LolD is the ATP-binding subunit of the bacterial transporter that releases lipoproteins from the inner membrane. The site considered here combines helices, strands and loops, with hydrophobic side chains lying among polar and charged ones.

Target sequence: MIKLEGITKSFGSLQVLKGIDLEINKGEIVSIVGPSGAGKTTLLQIMGTLDEPDAGTVAIDGTVVSRMKEKELSAFRNKNIGFVFQFHQLLPEFTALENVMIPAFIAGVSSKEANERAMEILAFMGLTDRASHKPNELSGGEKQRVAVARALINHPAVILADEPSGSLDTHNKEDLHQLFFDLRDRLGQTFVIVTHDEGLAKITDRTVHMVDGTIKKD

Starting minibinder, 69 residues: MSEEARRDLREIIELLEVLGKDFPWLPDMHVFVEEYGKEFDPRLLKKLNRSLKKYKVEHDAYMKEHGHQ

Structure prediction before any mutation:
């Protein structure tokens, strides 16, 4: 599914990733944990093609993305990679339904089909009654569920989540975490989740520990 | 595609040059027009332009206050 080989990254004199080898299997929920400054977010950004590694290769479903031109990479990212951030980043002038539909419109999906997919996903999220609401009319937990729905709309190979419950209270955290497992169990969705939440890390299929730009060996 | 829609698209592309990592699901939209023949709904382009402008105002204010970037 996802394979990282020899990934390094520096910012000026600071080497953040020091040779990362990691393989993510289809249908896995993998947590990435470690202290602040271990390189977790940098690794996720490189995996998601939002930043370029200094050395090494990234392959997603057998496609080596490190050699793609920017235009091709942008289209690949839109169709194959879903993103969930700590802050939802919903577009304020769009309803929940419209926010979910945007990546499909960009991918060339018809308005009718995008609407049908988005409504089906929102129903799965328990948000049918919220479909016409704008972000300022949604709770923090509801906003994050809409962000997950947006990440799903194009049927991505993987969803990459960076502290996806970090701004949520305990009840909304638990609900969001259960949603990830429901999506994996029902749709076979692959997740890679950077988190400091020990409860989540404990229940994912695999926990990857990072220290000082490396993956900690057992 | 109308002249208004083309203007909105150009402005969106310029905004995403600055904001692109915050919106990875909004790829380089002119690629879809030029290489895939996509014609975007003018209403979508207008709303997207307005939303990104609003986001940029808030983003720029945050960055100025916190010295980020």
């Amino acid at each position: 599914m996802i394979k990282l080989e020899g990934i390094t990254k520096s910012f000026g004199s600071l080497q953040v990733l020091k040779g990362i080898d990691l393989e993510i299997n289809k249908g896995e929920i993998v947590s990435i944990v470690g202290p602040s400054g271990a390189g977790k977010t940098t690794l996720l950004q490189i995996m998601g093609t939002l930043d370029e590694p200094d050395a090494g290769t990234v392959a997603i479903d057998g496609t080596v993305v490190s050699r793609m031109k920017e235009k091709e990479l942008s289209a690949f990212r839109n169709k194959n990679i879903g993103f969930v951030f700590q802050f939802h980043q919903l577009l304020p002038e769009f309803t929940a339904l419209e926010n979910v539909m945007i990546p499909a419109f960009i991918a060339g999906v018809s308005s009718k089909e995008a609407n049908e997919r988005a409504m089906e996903i929102l129903a799965f999220m328990g948000l049918t009654d919220r479909a016409s609401h704008k972000p300022n009319e949604l709770s923090g937990g509801e906003k994050q569920r809409v962000a997950v729905a947006r990440a799903l709309i194009n049927h991505p190979a993987v969803i990459l989540a960076d502290e996806p419950s970090g701004s949520l209270d305990t009840h909304n955290k638990e609900d969001l975490h259960q949603l990830f497992f429901d999506l994996r169990d029902r749709l076979g969705q692959t997740f890679v989740i950077v988190t400091h939440d020990e409860g989540l890390a404990k229940i994912t299929d695999r926990t990857v520990h990072m220290v000082d730009g490396t993956i900690k060996k057992d | 595609m109308s002249e208004e829609a083309r203007r909105d698209l150009r402005e969106i592309i310029e905004l995403l040059e600055v904001l692109g990592k915050d919106f990875p699901w909004l790829p380089d939209m002119h690629v879809f027009v030029e290489e895939y023949g996509k014609e975007f709904d003018p209403r979508l382009l207008k709303k997207l332009n307005r939303s990104l402008k609003k986001y940029k105002v808030e983003h720029d204010a945050y960055m100025k206050e916190h010295g980020h970037q």

All structures and binding effects described here were inferred by computation, not measured. In each round, swaps were made in the template, the best binder up to that point. Target residues are marked as LolD's, and all others belong to the binder.

In the first round, p.Asp28Ile + p.His30Glu + p.Leu48Val scored far below the starting template. Asp28 had formed a backbone hydrogen bond with LolD Ser74, Leu48 had rested against LolD Phe94, and His30 had no stable partner. The variant could not be placed reliably on the target, so its contacts and the swap responsible remained unknown.

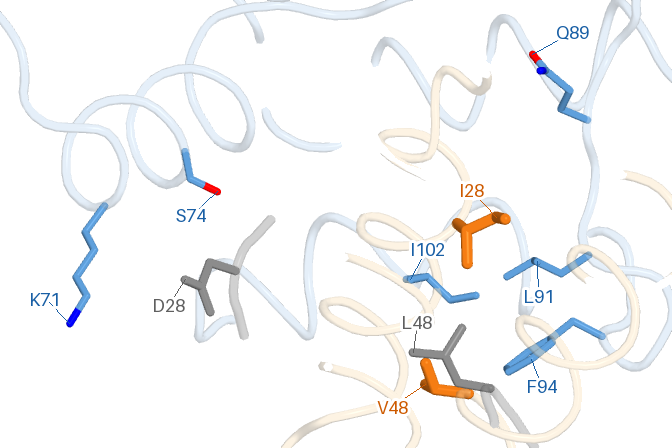
Swaps p.Asp28Ile + p.Leu48Val overlaid on the template's pose, with old side chains gray, new ones orange and LolD residues, including Ser74 and Phe94, blue. Throughout, dashed lines are the polar contacts of just the one model drawn; the text follows the consensus of the predictions, so the two can differ.

With p.Trp25Tyr + p.Leu26Val, predicted affinity rose sharply, and the variant became the template. Trp25 had lain against LolD Phe85, Gln89, Pro103 and Arg150, its backbone hydrogen-bonded to LolD Asn78. The smaller tyrosine kept LolD Pro103 and Arg150 while touching LolD Phe83 and bonding to its backbone. Val26 gave up the leucine's contact with LolD Ile106. The binder also shifted, losing some contacts but forming a salt bridge from Lys21 to LolD Asp51 and a hydrogen bond from Asp28 to LolD Ser74. The two smaller side chains may together have let the second helix sit better.

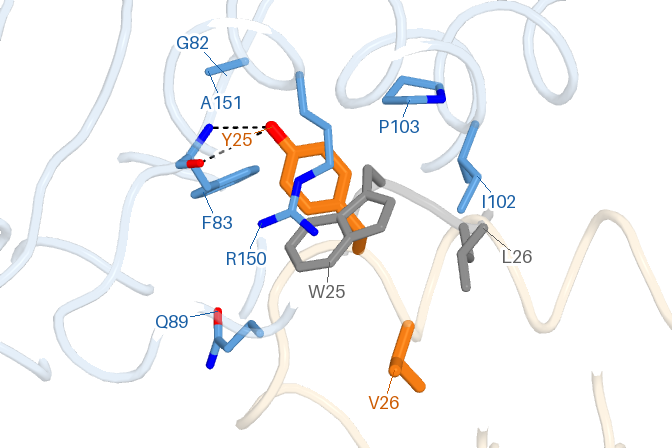
Swaps p.Trp25Tyr + p.Leu26Val beside LolD Phe83, Pro103 and Arg150.

The pair p.Glu35Ala + p.Leu52Met scored far below this template. Alanine removed a salt bridge to LolD Lys71, whereas methionine, like leucine, only grazed LolD Leu91. The Lys21 salt bridge and Tyr25 hydrogen bond also disappeared. Losing the charge at position 35 was a plausible cause, although that swap was not tested alone.

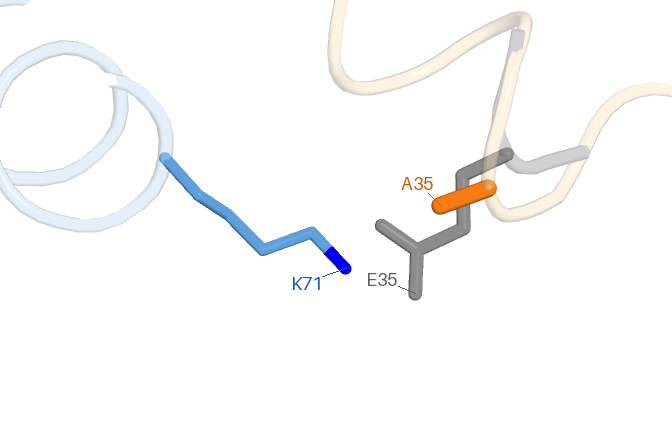
Swap p.Glu35Ala beside LolD Lys71.

Next came p.Pro24Val + p.Tyr25Met, and predicted affinity fell. Valine preserved the proline's contacts with LolD Leu50, Phe83 and Phe85 and added a backbone hydrogen bond to LolD Gln89. Methionine met LolD Ile102, Pro103 and Arg150 but lacked the tyrosine's bond to LolD Phe83. The new contacts perhaps failed to compensate for losing a rigid proline and a polar aromatic ring.

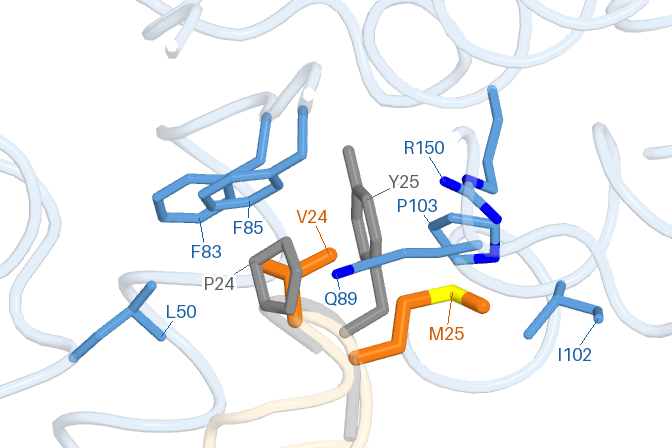
Swaps p.Pro24Val + p.Tyr25Met among LolD Leu50, Phe83, Phe85 and Arg150.

The variant p.Phe23Ile + p.Glu34Lys + p.Tyr55Leu scored above the template and replaced it. Ile23 stayed against LolD Gln89, and position 34 had no lasting contact in either form. Leu55 also retained LolD Gln89 but lost LolD Phe87. Meanwhile, Tyr25 moved its hydrogen bond from the backbone of LolD Phe83 to that of LolD Gln89. Replacing two aromatic rings with smaller aliphatic groups may have eased the fit against this loop, though no single swap could be credited.

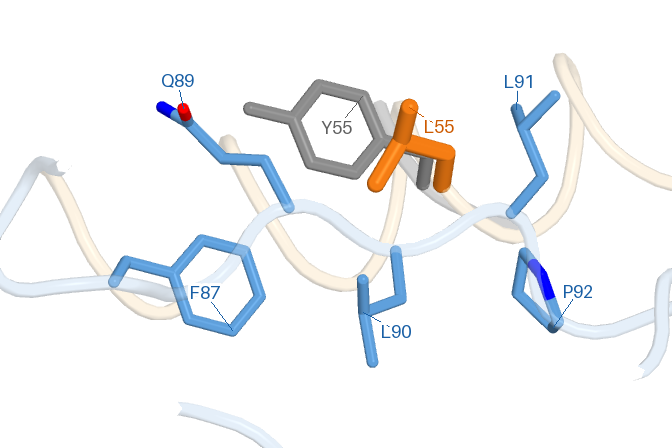
Swap p.Tyr55Leu near LolD Phe87, Gln89 and Pro92.

Predicted affinity after p.Leu55Phe fell steeply. Phenylalanine touched LolD Pro92 as well as LolD Gln89, and Tyr25 gained a hydrogen bond to LolD Arg150, while Val31 parted from LolD Ser74. Added contacts thus did not ensure a better design. Together with the preceding round, this suggested that leucine suited the position better than a broad, rigid ring.

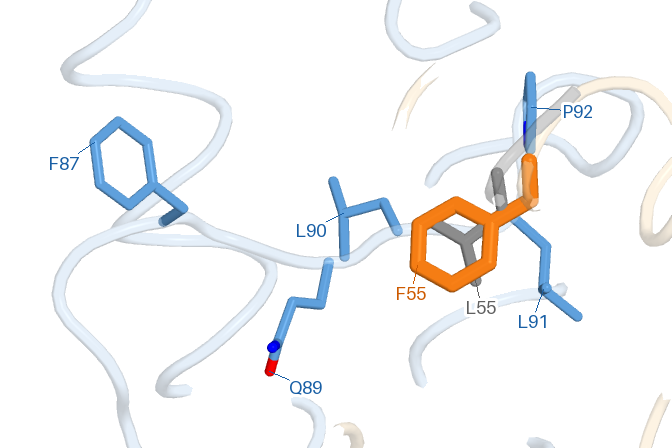
Swap p.Leu55Phe near LolD Phe87, Gln89 and Pro92.

The single swap p.His68Asp scored far below the template. His68, in the terminal loop, had no persistent contact with LolD, and the variant yielded no trustworthy binding arrangement. The contacts did not explain the loss.

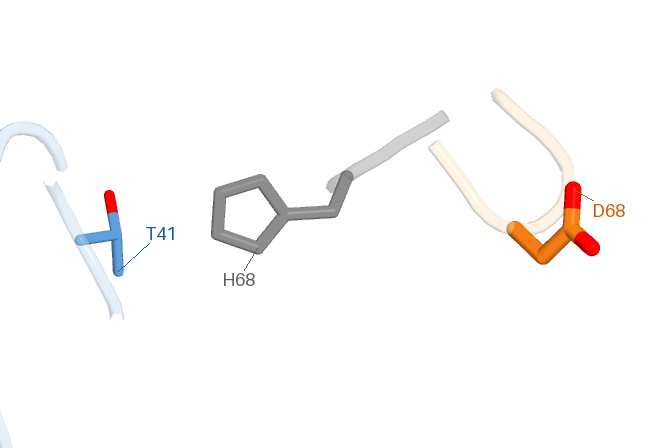
Swap p.His68Asp overlaid on the template's pose, with LolD Thr41.

When p.Pro27Arg was introduced, predicted affinity rose, and the swap was carried forward. Proline had only brushed LolD Leu50, Ser74 and Arg77. Arginine lay against LolD Leu50 and hydrogen-bonded to its backbone, while Tyr25 gained contact with LolD Ile102 and Leu55 with LolD Phe87. A long side chain tipped with hydrogen-bond donors apparently offered enough to outweigh the nearby positive charge of LolD Arg77.

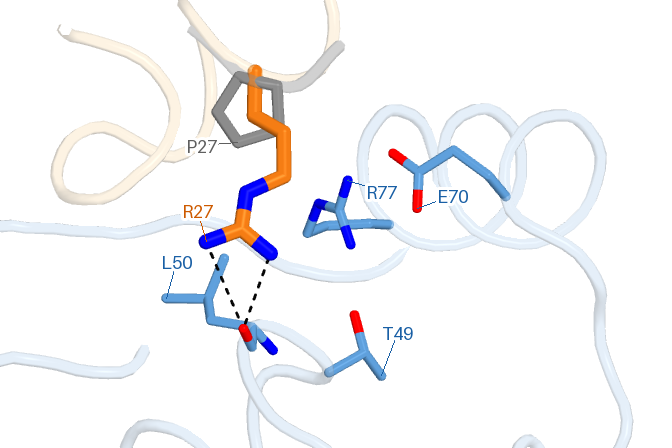
Swap p.Pro27Arg with LolD Thr49, Leu50, Glu70 and Arg77.

The combination p.Asp28Thr + p.Glu58Ser + p.Tyr62Phe scored below the updated template. Thr28 still touched LolD Asn78 and Ile106, but lost the aspartate's hydrogen bond to LolD Ser74 and salt bridge to LolD Arg77. Ser58 remained on LolD Phe87, and Phe62 on LolD Gln86 and Phe87. The missing carboxylate at position 28 was therefore the likeliest explanation, though an unproven one.

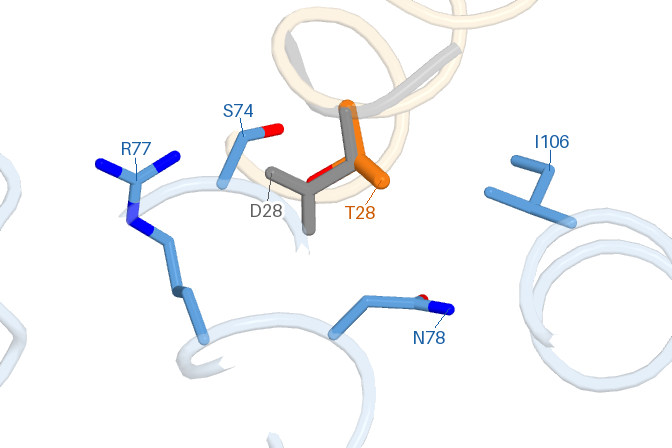
Swap p.Asp28Thr among LolD Ser74, Arg77, Asn78 and Ile106.

In the following round, p.Val26Leu + p.Lys38Glu + p.Lys47Arg left predicted affinity essentially unchanged, and the template was kept. Positions 26 and 38 had no regular partner before or after. Arg47 lost contact with LolD Glu93 but maintained the lysine's packing against LolD Phe94 and salt bridge to LolD Glu98, suggesting that either long cation could serve.

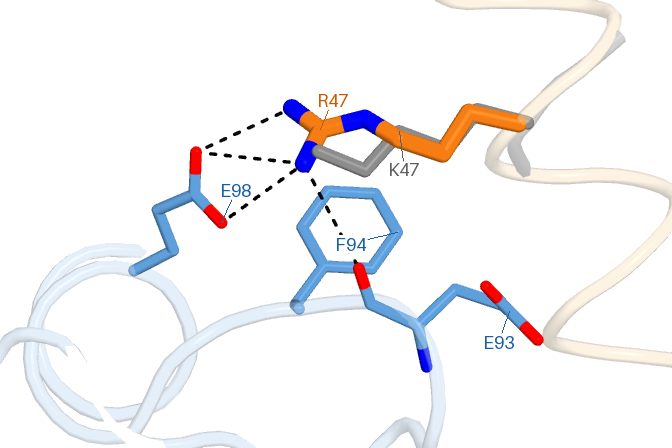
Swap p.Lys47Arg beside LolD Glu93, Phe94 and Glu98.

On its own, p.Glu58Met scored about level with the template and was not adopted. Both side chains leaned on LolD Phe87, so this contact probably did not depend on charge.

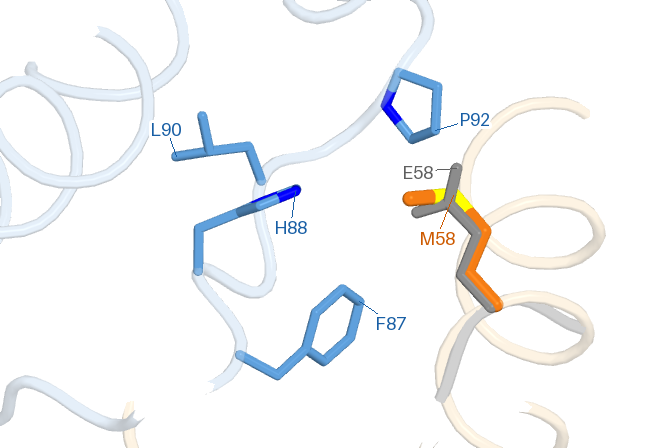
Swap p.Glu58Met near LolD Phe87 and His88.

With p.Asp41Ala + p.Lys54Glu, predicted affinity hardly moved, and the template stood. Neither residue at position 41 engaged the target consistently. Glu54 still lay against LolD Pro92 and Glu93, although a salt bridge to the latter became a pairing of like charges. The bridge may have contributed little, as is common for ion pairs exposed to water.

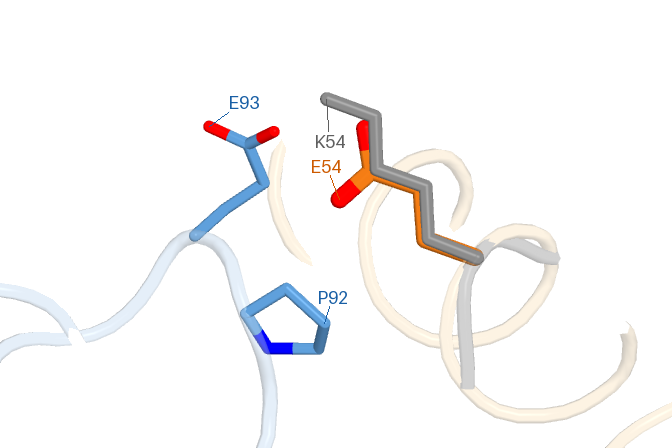
Swap p.Lys54Glu beside LolD Pro92 and Glu93.

The swaps p.Pro24Ile + p.Leu52Ile scored far below the template. Ile24 met the same LolD residues as proline (Leu50, Phe83 and Phe85), and position 52 still scarcely reached LolD Leu91. Elsewhere, Asp28 gained a hydrogen bond, but Tyr25, Leu55 and Tyr62 lost contact with LolD Ile102, Phe87 and Gln86, respectively. Either β-branched replacement might have altered how the helices sat.

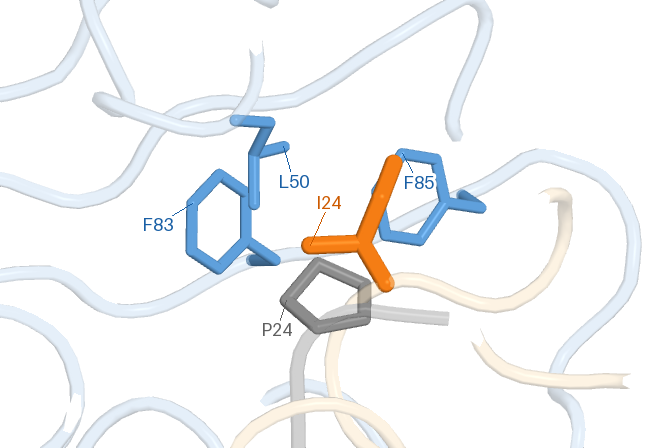
Swap p.Pro24Ile against LolD Leu50, Phe83 and Phe85.

For p.Ile23Pro, predicted affinity fell by a wide margin. Proline kept the contact with LolD Gln89, and Arg27 gained a salt bridge to LolD Glu70, but Leu55 left LolD Phe87. These changes hardly accounted for so large a fall. A proline directly before Pro24 may have constrained the binder's loop unfavorably.

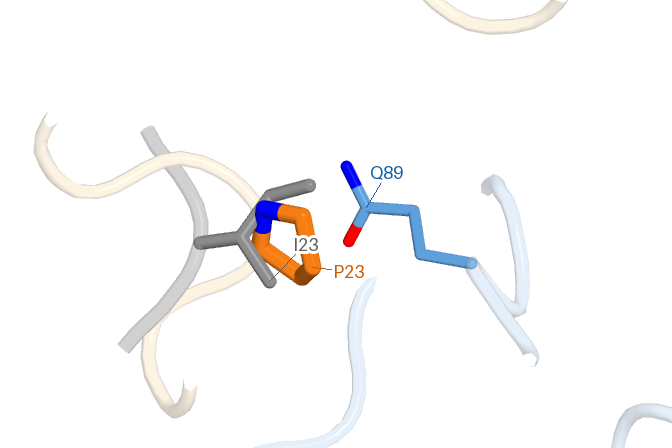
Swap p.Ile23Pro beside LolD Gln89.

The exchange p.Phe32Tyr + p.Tyr62Phe scored roughly on a par with the template, which was retained. Position 32 stayed against LolD Ile106 and position 62 against LolD Gln86 and Phe87, so the hydroxyl groups seemed unimportant. This also supported Asp28 as the sensitive residue in the earlier combination containing p.Tyr62Phe.

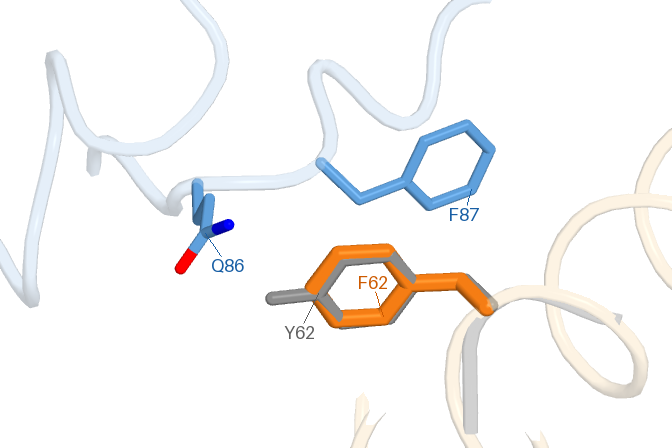
Swap p.Tyr62Phe beside LolD Gln86 and Phe87.

The best design overall carried p.Phe23Ile + p.Trp25Tyr + p.Leu26Val + p.Pro27Arg + p.Glu34Lys + p.Tyr55Leu. It scored far above the starting binder, and its interface was predicted with confidence.

Its sequence was: MSEEARRDLREIIELLEVLGKDIPYVRDMHVFVKEYGKEFDPRLLKKLNRSLKKLKVEHDAYMKEHGHQ

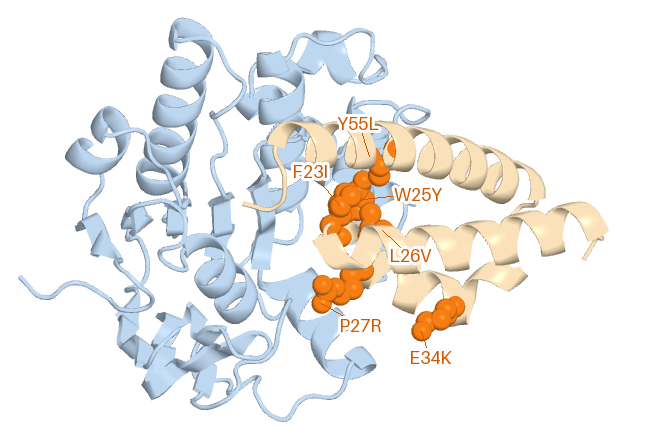
The final complex, with LolD pale blue, the binder pale orange and side chains differing from the start shown as orange spheres.

The predictions favored a binder that met LolD with two helices. On the second helix, they favored Pro24 against LolD Leu50, Phe83 and Phe85, followed by Tyr25 and Arg27, which combined packing with hydrogen bonds to the target backbone. Acidic residues appeared preferable at positions 28 and 35, opposite LolD Arg77 and Lys71. On the third helix, the preferred model placed Leu44 and Leu48 on LolD Phe94, a long cation at position 47 near LolD Glu98, Ser51 bonded to the backbone of LolD Glu93, and Leu55 against LolD Phe87 and Gln89. Positions 54 and 58 tolerated changes of charge, and positions 32 and 62 accepted phenylalanine or tyrosine. The predictions argued against proline at position 23, phenylalanine at 55 and aspartate at 68 and, less certainly because those swaps came in groups, against replacing Pro24 or removing the acids at 28 and 35.